The target is a putative pre-16S rRNA nuclease from Yersinia pseudotuberculosis serotype O:3. The site lies along its last helix and the neighboring loops, where exposed hydrophobic side chains sit among charged ones.

Target sequence: MANRTIIAFDFGTKSIGVAIGQEVTGTARALTAFKAQDGTPDWQQVEKLLKEWQPNLVVVGLPLNMDGTEQPLTARARRFANRLHGRFGVQVALQDERLSTVEARANLFDRGGYRALDKGSVDAASAVIILESWFDEQAG

Starting minibinder, 93 residues: SKEETVMALFYYVKSVYPELKSKKGRLEVARDILNMIKYSDLSGEAAALLAKMILAFTGGKISVDEFLELLEELAYADVKDVRKKFEEVLRSN

The two are predicted to dock like this:
Amino acid sequence: MANRTIIAFDFGTKSIGVAIGQEVTGTARALTAFKAQDGTPDWQQVEKLLKEWQPNLVVVGLPLNMDGTEQPLTARARRFANRLHGRFGVQVALQDERLSTVEARANLFDRGGYRALDKGSVDAASAVIILESWFDEQAG
Amino acid sequence: SKEETVMALFYYVKSVYPELKSKKGRLEVARDILNMIKYSDLSGEAAALLAKMILAFTGGKISVDEFLELLEELAYADVKDVRKKFEEVLRSN
């Protein structure tokens, strides 16, 4: 029986972190981060990734306020998930990600382009946490 | 500064120490810490090492106490030296 391969995205307007995992083991590893311009990645790079790994499901982190209410980034993440489905036909799931108040203030810092490149490993690690959290919730 | 940022992470982890016994708790704390790092003034090199340390911690490859020790080292020492120590800790586990 084939193991389900799952890719997770940590959506951001400057950078999108990517992780891959196997549902049978419940483990994930960091892959890469895509540079994004106002939330839009190079869709050719995304297509190449999806063709290479052929995931059965894609998980996108859904950034929410700590009280569960939506913020502007929430709508952007939903749009990214919808574009993945629309462009590539992949099944997409959303993973609830509550953001701290520090992140609400730090959105002002998302405008530093060269800092986003320097922190690509952090974005990829965030995608790992998204995917392993998703796995953990499925097991529970 | 690196010192201020990393020590803030250190004290946060200490404040939630009981939560870290479970995988769920480690994942939640890791999510919080990674988000703090994204919006911090850390250099790319320091942030990258810290991300690797966090993944090792959540995956159970290093203990909470080893993670706290590495955080304290990262606050005050050169990133290159902490990377070597992190690799040694991984090999001994």

Every structure and outcome here is computed, and no binding has been measured.

Initially, binder helices 2 and 3 cover target Val122, Ala125, Val128 and Ile129, while binder Lys38 forms a salt bridge with target Asp10. Each candidate changes residues of the current lead, at first the starting binder, and is ranked against it.

## Candidate 1

Ser40Asp + Ala51Leu alters a loop serine that hydrogen-bonds to target Lys119 and a helix 3 alanine resting on target Val122. The candidate ranks far lower, with no reliable binding pose. Leucine may be too large for the alanine's space, although the loop change could also be responsible.

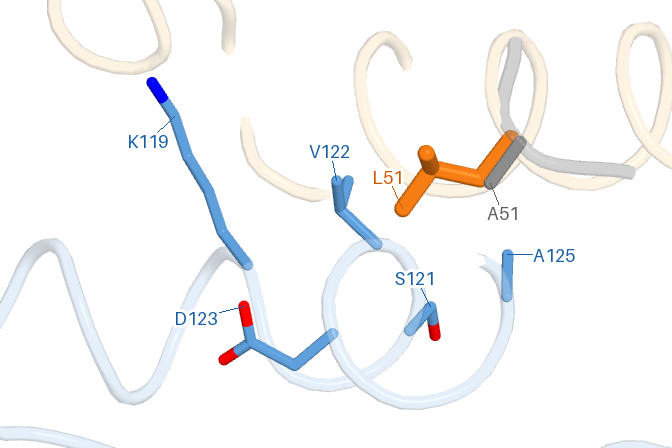
Ala51Leu overlaid on the lead's pose near target Ser121, Val122 and Ala125, with the old side chain gray, the new one orange and target residues blue. Throughout, dashed lines are the polar contacts of just the one model drawn; only those that persist from model to model count as bonds in the text.

## Candidate 2

In Lys38Glu + Ala51Leu + Leu55Trp, the original lysine pairs with target Asp10, while the alanine and leucine cover target Val122, Ala125, Val128 and Ile129. This combination ranks far lower, and its placement is uncertain. Glutamate probably repels the aspartate, and the larger side chains may crowd the target helix.

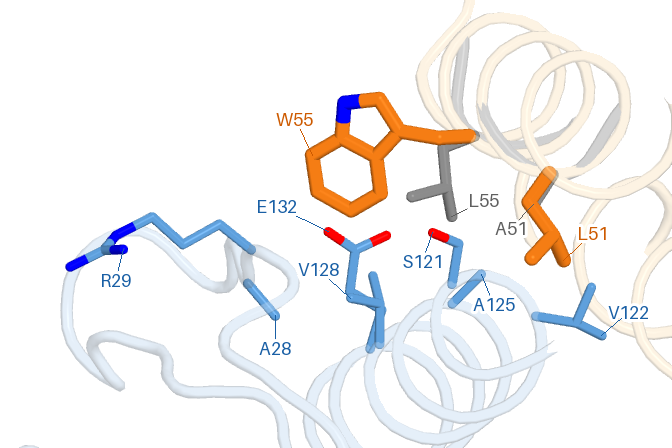
Leu55Trp + Ala51Leu overlaid on the lead's pose near target Val122, Ala125 and Val128.

## Candidate 3

Ser40Asp + Gly44Arg + Ala47Glu puts charges where the serine and alanine contact target Lys119 and the glycine grazes target Asp118. The result ranks far lower and lacks a dependable pose. Acids near a lysine might seem attractive, but any pairing may not repay the cost of shedding their water.

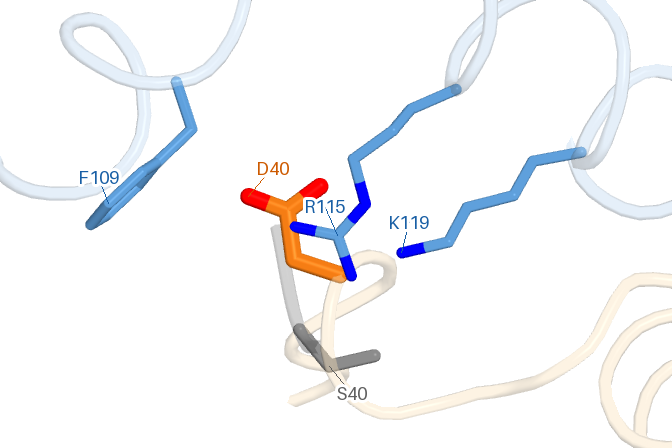
Ser40Asp overlaid on the lead's pose near target Phe109, Arg115 and Lys119.

## Candidate 4

Lys24Met + Leu34Met + Asp41Ile replaces a helix 2 leucine lying against target Ala125 and Ile129, along with two residues in only marginal contact. It ranks far lower, with no convincing complex. Flexible methionine may fit the leucine's space less well, but its effect is not isolated.

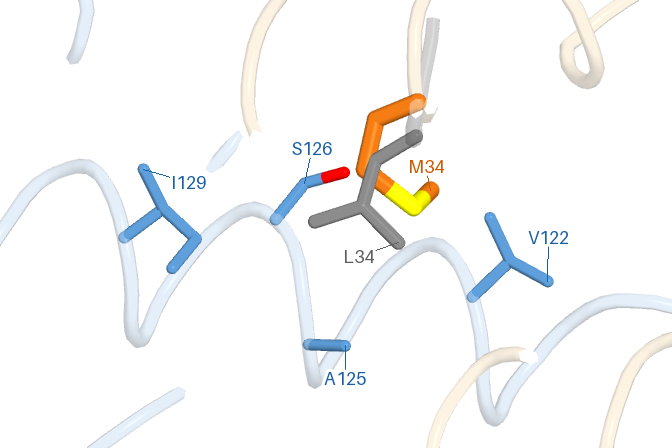
Leu34Met overlaid on the lead's pose near target Val122, Ala125, Ser126 and Ile129.

## Candidate 5

Ala30Leu + Leu42Lys + Gly44Glu enlarges a helix 2 alanine touching target Ile129 and adds charges at positions that skim target Arg115, Asp118 and Lys119. The design ranks far lower and cannot be placed reliably. Crowding between the helices at binder position 30 is one plausible cause.

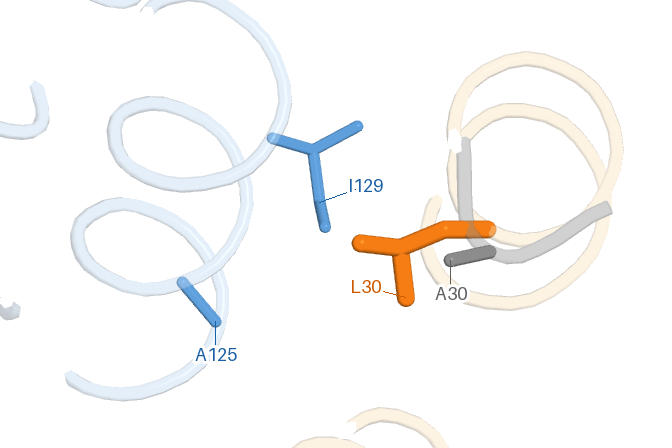
Ala30Leu overlaid on the lead's pose near target Ala125 and Ile129.

## Candidate 6

Glu28Asp + Asp32Glu + Thr58Val changes the lengths of two helix 2 acids that have no lasting target contact, and replaces a helix 3 threonine touching target Ile129. The candidate ranks higher and becomes the current lead.

Binder Asp28 now rests on target Leu99 and hydrogen-bonds to the backbone and side chains of target Ser100 and Thr101. Binder Glu32 lies along target Ala104 to Ala106, bonding to the backbone of Arg105 and Ala106. Binder Val58 keeps the contact with target Ile129, although binder Leu34 loses it. Binder Val16 and Glu19 also reach target Val102.

Carboxylates accept hydrogen bonds from backbone amides when distance and angle suit, so one methylene group can matter. The newly engaged loop probably explains the gain, though the valine may contribute.

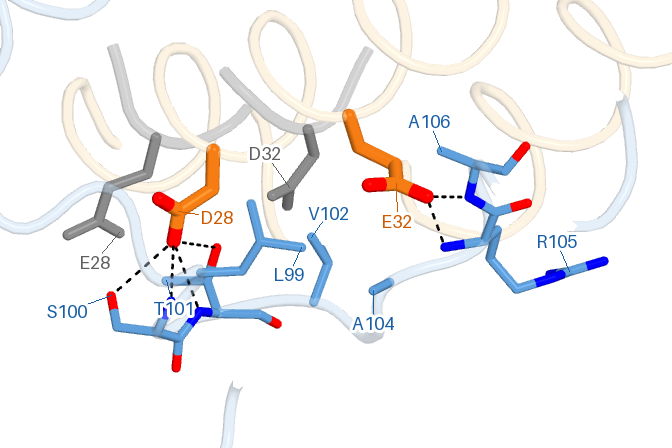
Asp32Glu + Glu28Asp beside target Leu99, Ser100, Thr101, Arg105 and Ala106.

## Candidate 7

Tyr12Leu + Leu27Tyr + Ile37Glu affects a helix 1 tyrosine on target Arg105, a helix 2 leucine on target Ile129, Glu132 and Asp136, and an isoleucine contacting target Lys119 and Val122. It ranks far lower, without a trustworthy pose. Charge against the valine and extra bulk at binder position 27 are both possible causes.

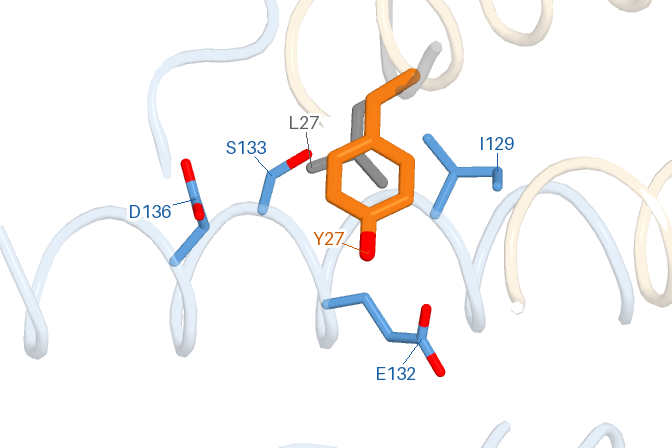
Leu27Tyr overlaid on the lead's pose near target Ile129, Glu132, Ser133 and Asp136.

## Candidate 8

Arg31Asn + Ile37Glu + Tyr39Ile falls within helix 2. The arginine touches target Glu97, Leu99 and Ile129 and bonds to Ser133, the isoleucine covers target Val122, and the tyrosine meets target Ala106 and Arg111. The candidate ranks far lower, with no settled pose. Asparagine is probably too short to bridge the target's loop and helix, and Ile37Glu again may bury a charge.

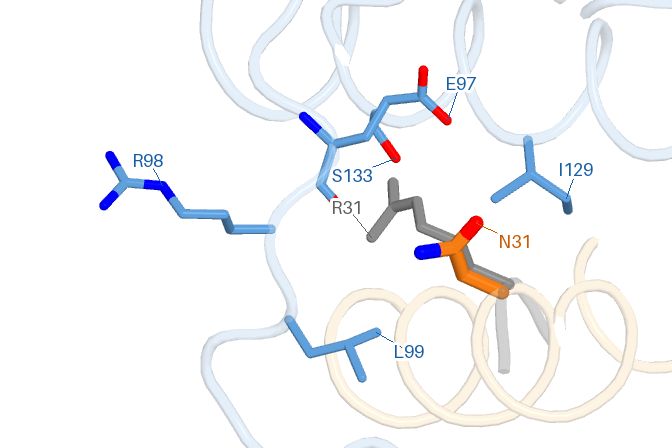
Arg31Asn overlaid on the lead's pose near target Glu97, Leu99, Ile129 and Ser133.

## Candidate 9

Gly25Ser + Asp28Arg + Glu32Asp changes a glycine grazing target Thr101 and both acids that hold the target loop. This design ranks lower. Binder Ser25 and Arg28 find no stable partner, and Asp32 bonds to target Thr101 instead of Arg105 and Ala106. Helix 1 also loses target Val102, suggesting that the new bond cannot replace the earlier network.

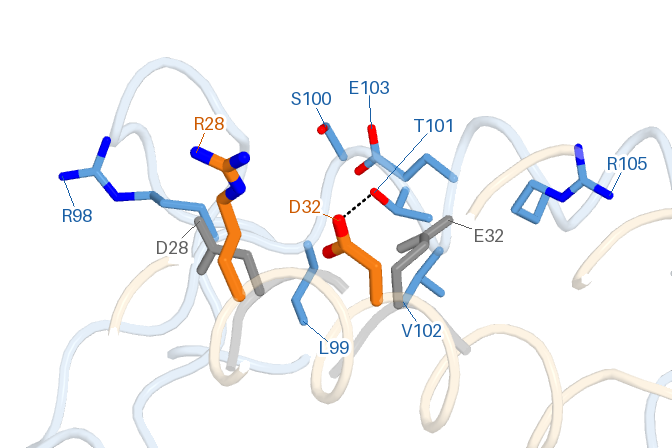
Glu32Asp + Asp28Arg beside target Leu99, Ser100, Thr101 and Arg105.

## Candidate 10

Tyr11Asn + Leu42Met replaces a helix 1 tyrosine with no persistent target contact and a loop leucine brushing target Arg115 and Lys119. The pair ranks higher and is carried forward. Binder Asn11 stays out of the interface, Met42 only grazes target Lys119, and binder Tyr39 loses its backbone bond to target Arg111. These contacts do not explain the gain.

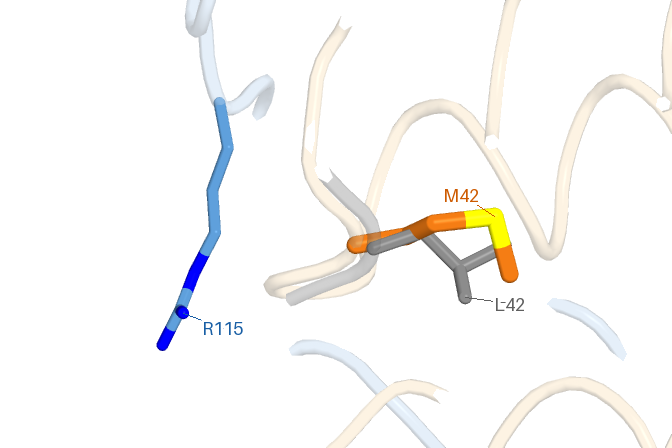
Leu42Met beside target Arg115.

## Candidate 11

Asp28Arg + Glu32Asp + Gly44Ser alters the acids bonded to target Ser100, Thr101, Arg105 and Ala106, plus the glycine near target Asp118. It ranks lower than the current lead. Binder Ser44 gains a hydrogen bond to the backbone of target Asp118, but binder Arg28 and Asp32 scarcely reach the loop. As in candidate 9, losing the loop bonds probably outweighs the addition.

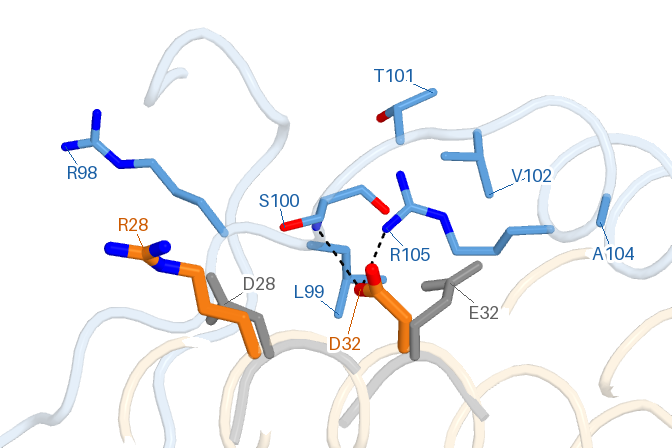
Glu32Asp + Asp28Arg beside target Leu99, Ser100, Ala104 and Arg105.

## Candidate 12

Tyr17Arg + Asn35Arg + Leu50Ala spans helices 1 to 3, and of the old residues only the asparagine even brushes the target, at Ala106. Ranking higher, this candidate becomes the current lead. Binder Arg35 settles against target Ala106, and binder Lys38 gains a backbone hydrogen bond to target Lys119, while binder Arg31 loses one to target Glu97. Arginine's longer chain may improve packing, though the other changes could help indirectly.

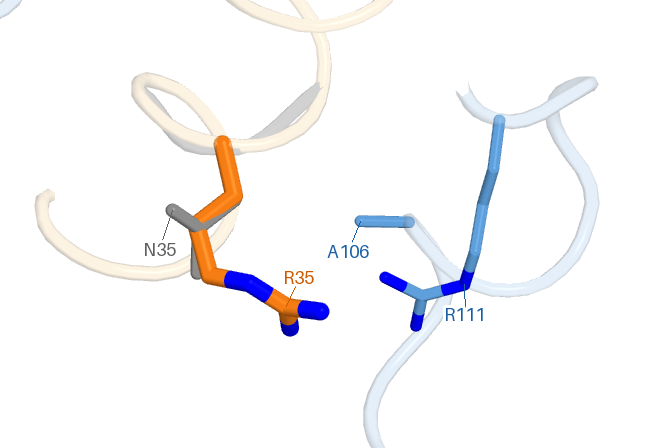
Asn35Arg beside target Ala106 and Arg111.

## Candidate 13

In Tyr12His + Gly25Thr + Ala51Asp, the tyrosine bonds to the backbone of target Glu103 and lies on Arg105, the glycine skims target Thr101, and the alanine meets target Val122. The design ranks far lower, leaving the pose unresolved. Aspartate likely suits the valine poorly. Together with the leucine variants, this suggests that binder position 51 should be both small and nonpolar.

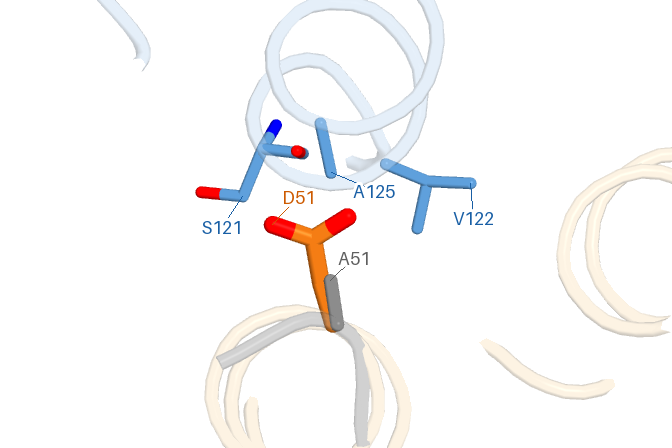
Ala51Asp overlaid on the lead's pose near target Ser121, Val122 and Ala125.

## Candidate 14

Ala8Thr + Leu55Arg changes a helix 1 alanine lightly touching target Phe109 and the leucine covering target Ala125 and Val128. It ranks far lower, and no reliable complex emerges. Arginine would bring charge into a hydrophobic patch and, like tryptophan earlier, may not fit the leucine's space.

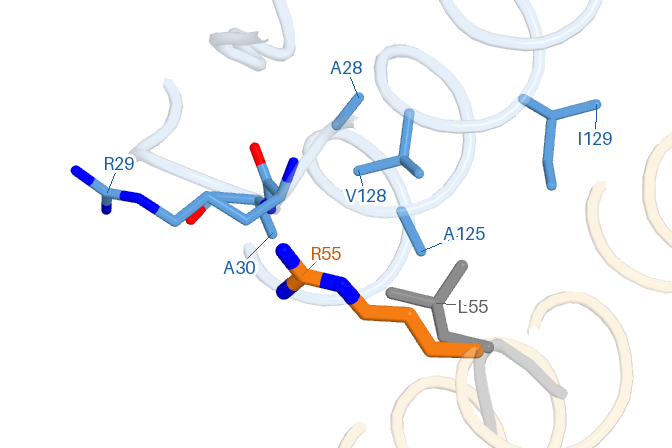
Leu55Arg overlaid on the lead's pose near target Arg29, Ala125, Val128 and Ile129.

## Candidate 15

Asp28Trp + Ala30Tyr + Met36Tyr places aromatic rings where helix 2 bonds to target Ser100 and Thr101 and touches target Ile129, Ala106 and Phe109. The result ranks far lower, with no credible pose. Tryptophan cannot accept the aspartate's hydrogen bonds, and the added bulk probably holds the helix away.

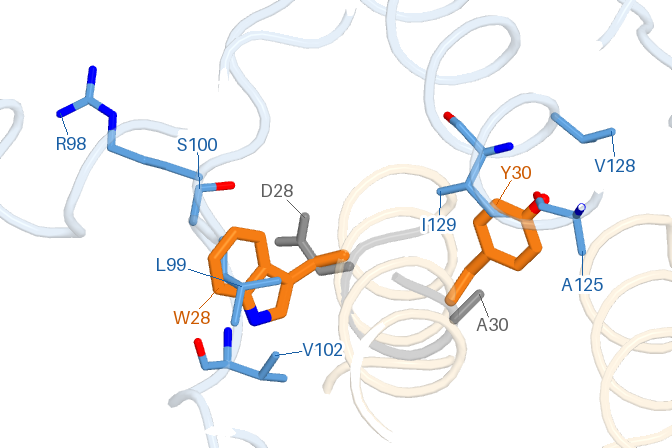
Asp28Trp + Ala30Tyr overlaid on the lead's pose near target Leu99, Ser100, Ala125 and Ile129.

## Candidate 16

Leu27Arg + Asp28Arg + Ala30Gly replaces the leucine against target Ile129, Glu132, Ser133 and Asp136, the aspartate holding the target loop, and the alanine on target Ile129. The candidate ranks lower.

The binder shifts, with its Arg27 forming a salt bridge to target Asp136 and its Arg28 moving onto target Met66 and Arg98. Other salt bridges appear, but binder Gly30 hardly reaches target Ile129, and helix 1 loses contacts with target Val102, Glu103 and Arg105. The new charge pairs apparently do not compensate for the lost loop bonds and packing.

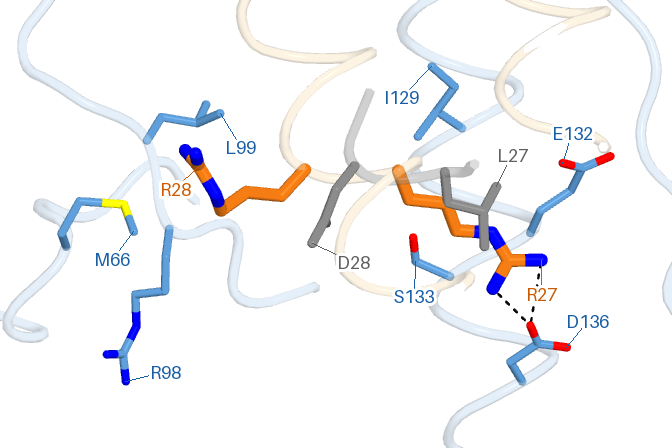
Leu27Arg + Asp28Arg beside target Met66, Arg98, Ile129 and Asp136.

## The final design

Candidate 12 is the best overall and ranks far higher than the start, with a confidently predicted interface. It carries Glu28Asp + Asp32Glu + Thr58Val, Tyr11Asn + Leu42Met, and Tyr17Arg + Asn35Arg + Leu50Ala.

Final sequence: SKEETVMALFNYVKSVRPELKSKKGRLDVAREILRMIKYSDMSGEAAALAAKMILAFVGGKISVDEFLELLEELAYADVKDVRKKFEEVLRSN

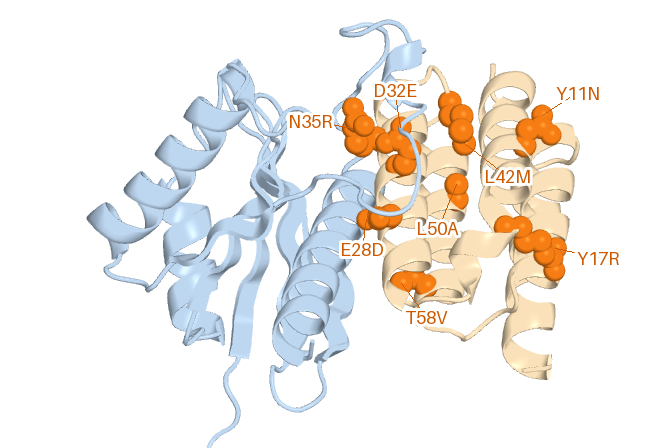
The final complex, with the target pale blue, the binder pale orange and side chains that differ from the start as orange spheres.

The predictions favor a binder that covers the target's last helix while holding the loop from target Leu99 to Ala106. Because all changes come in groups, preferences at single positions remain inferences.

Against the helix, the favored binder residues are aliphatic Leu27, Leu34, Ile37, Leu55 and Val58, with small alanines at 30 and 51. Against the loop, they are a short acid at 28 and a longer one at 32, supported by Tyr12, Val16, Arg35 and Met36. Binder Arg31 spans both surfaces, binder Lys38 supplies a positive charge for target Asp10 and Asp123, and binder Ser40 hydrogen-bonds to target Lys119.

The predictions disfavor charge or extra bulk on the hydrophobic face, acids at binder positions 37, 38 and 40, and giving up the loop's hydrogen bonds for salt bridges elsewhere.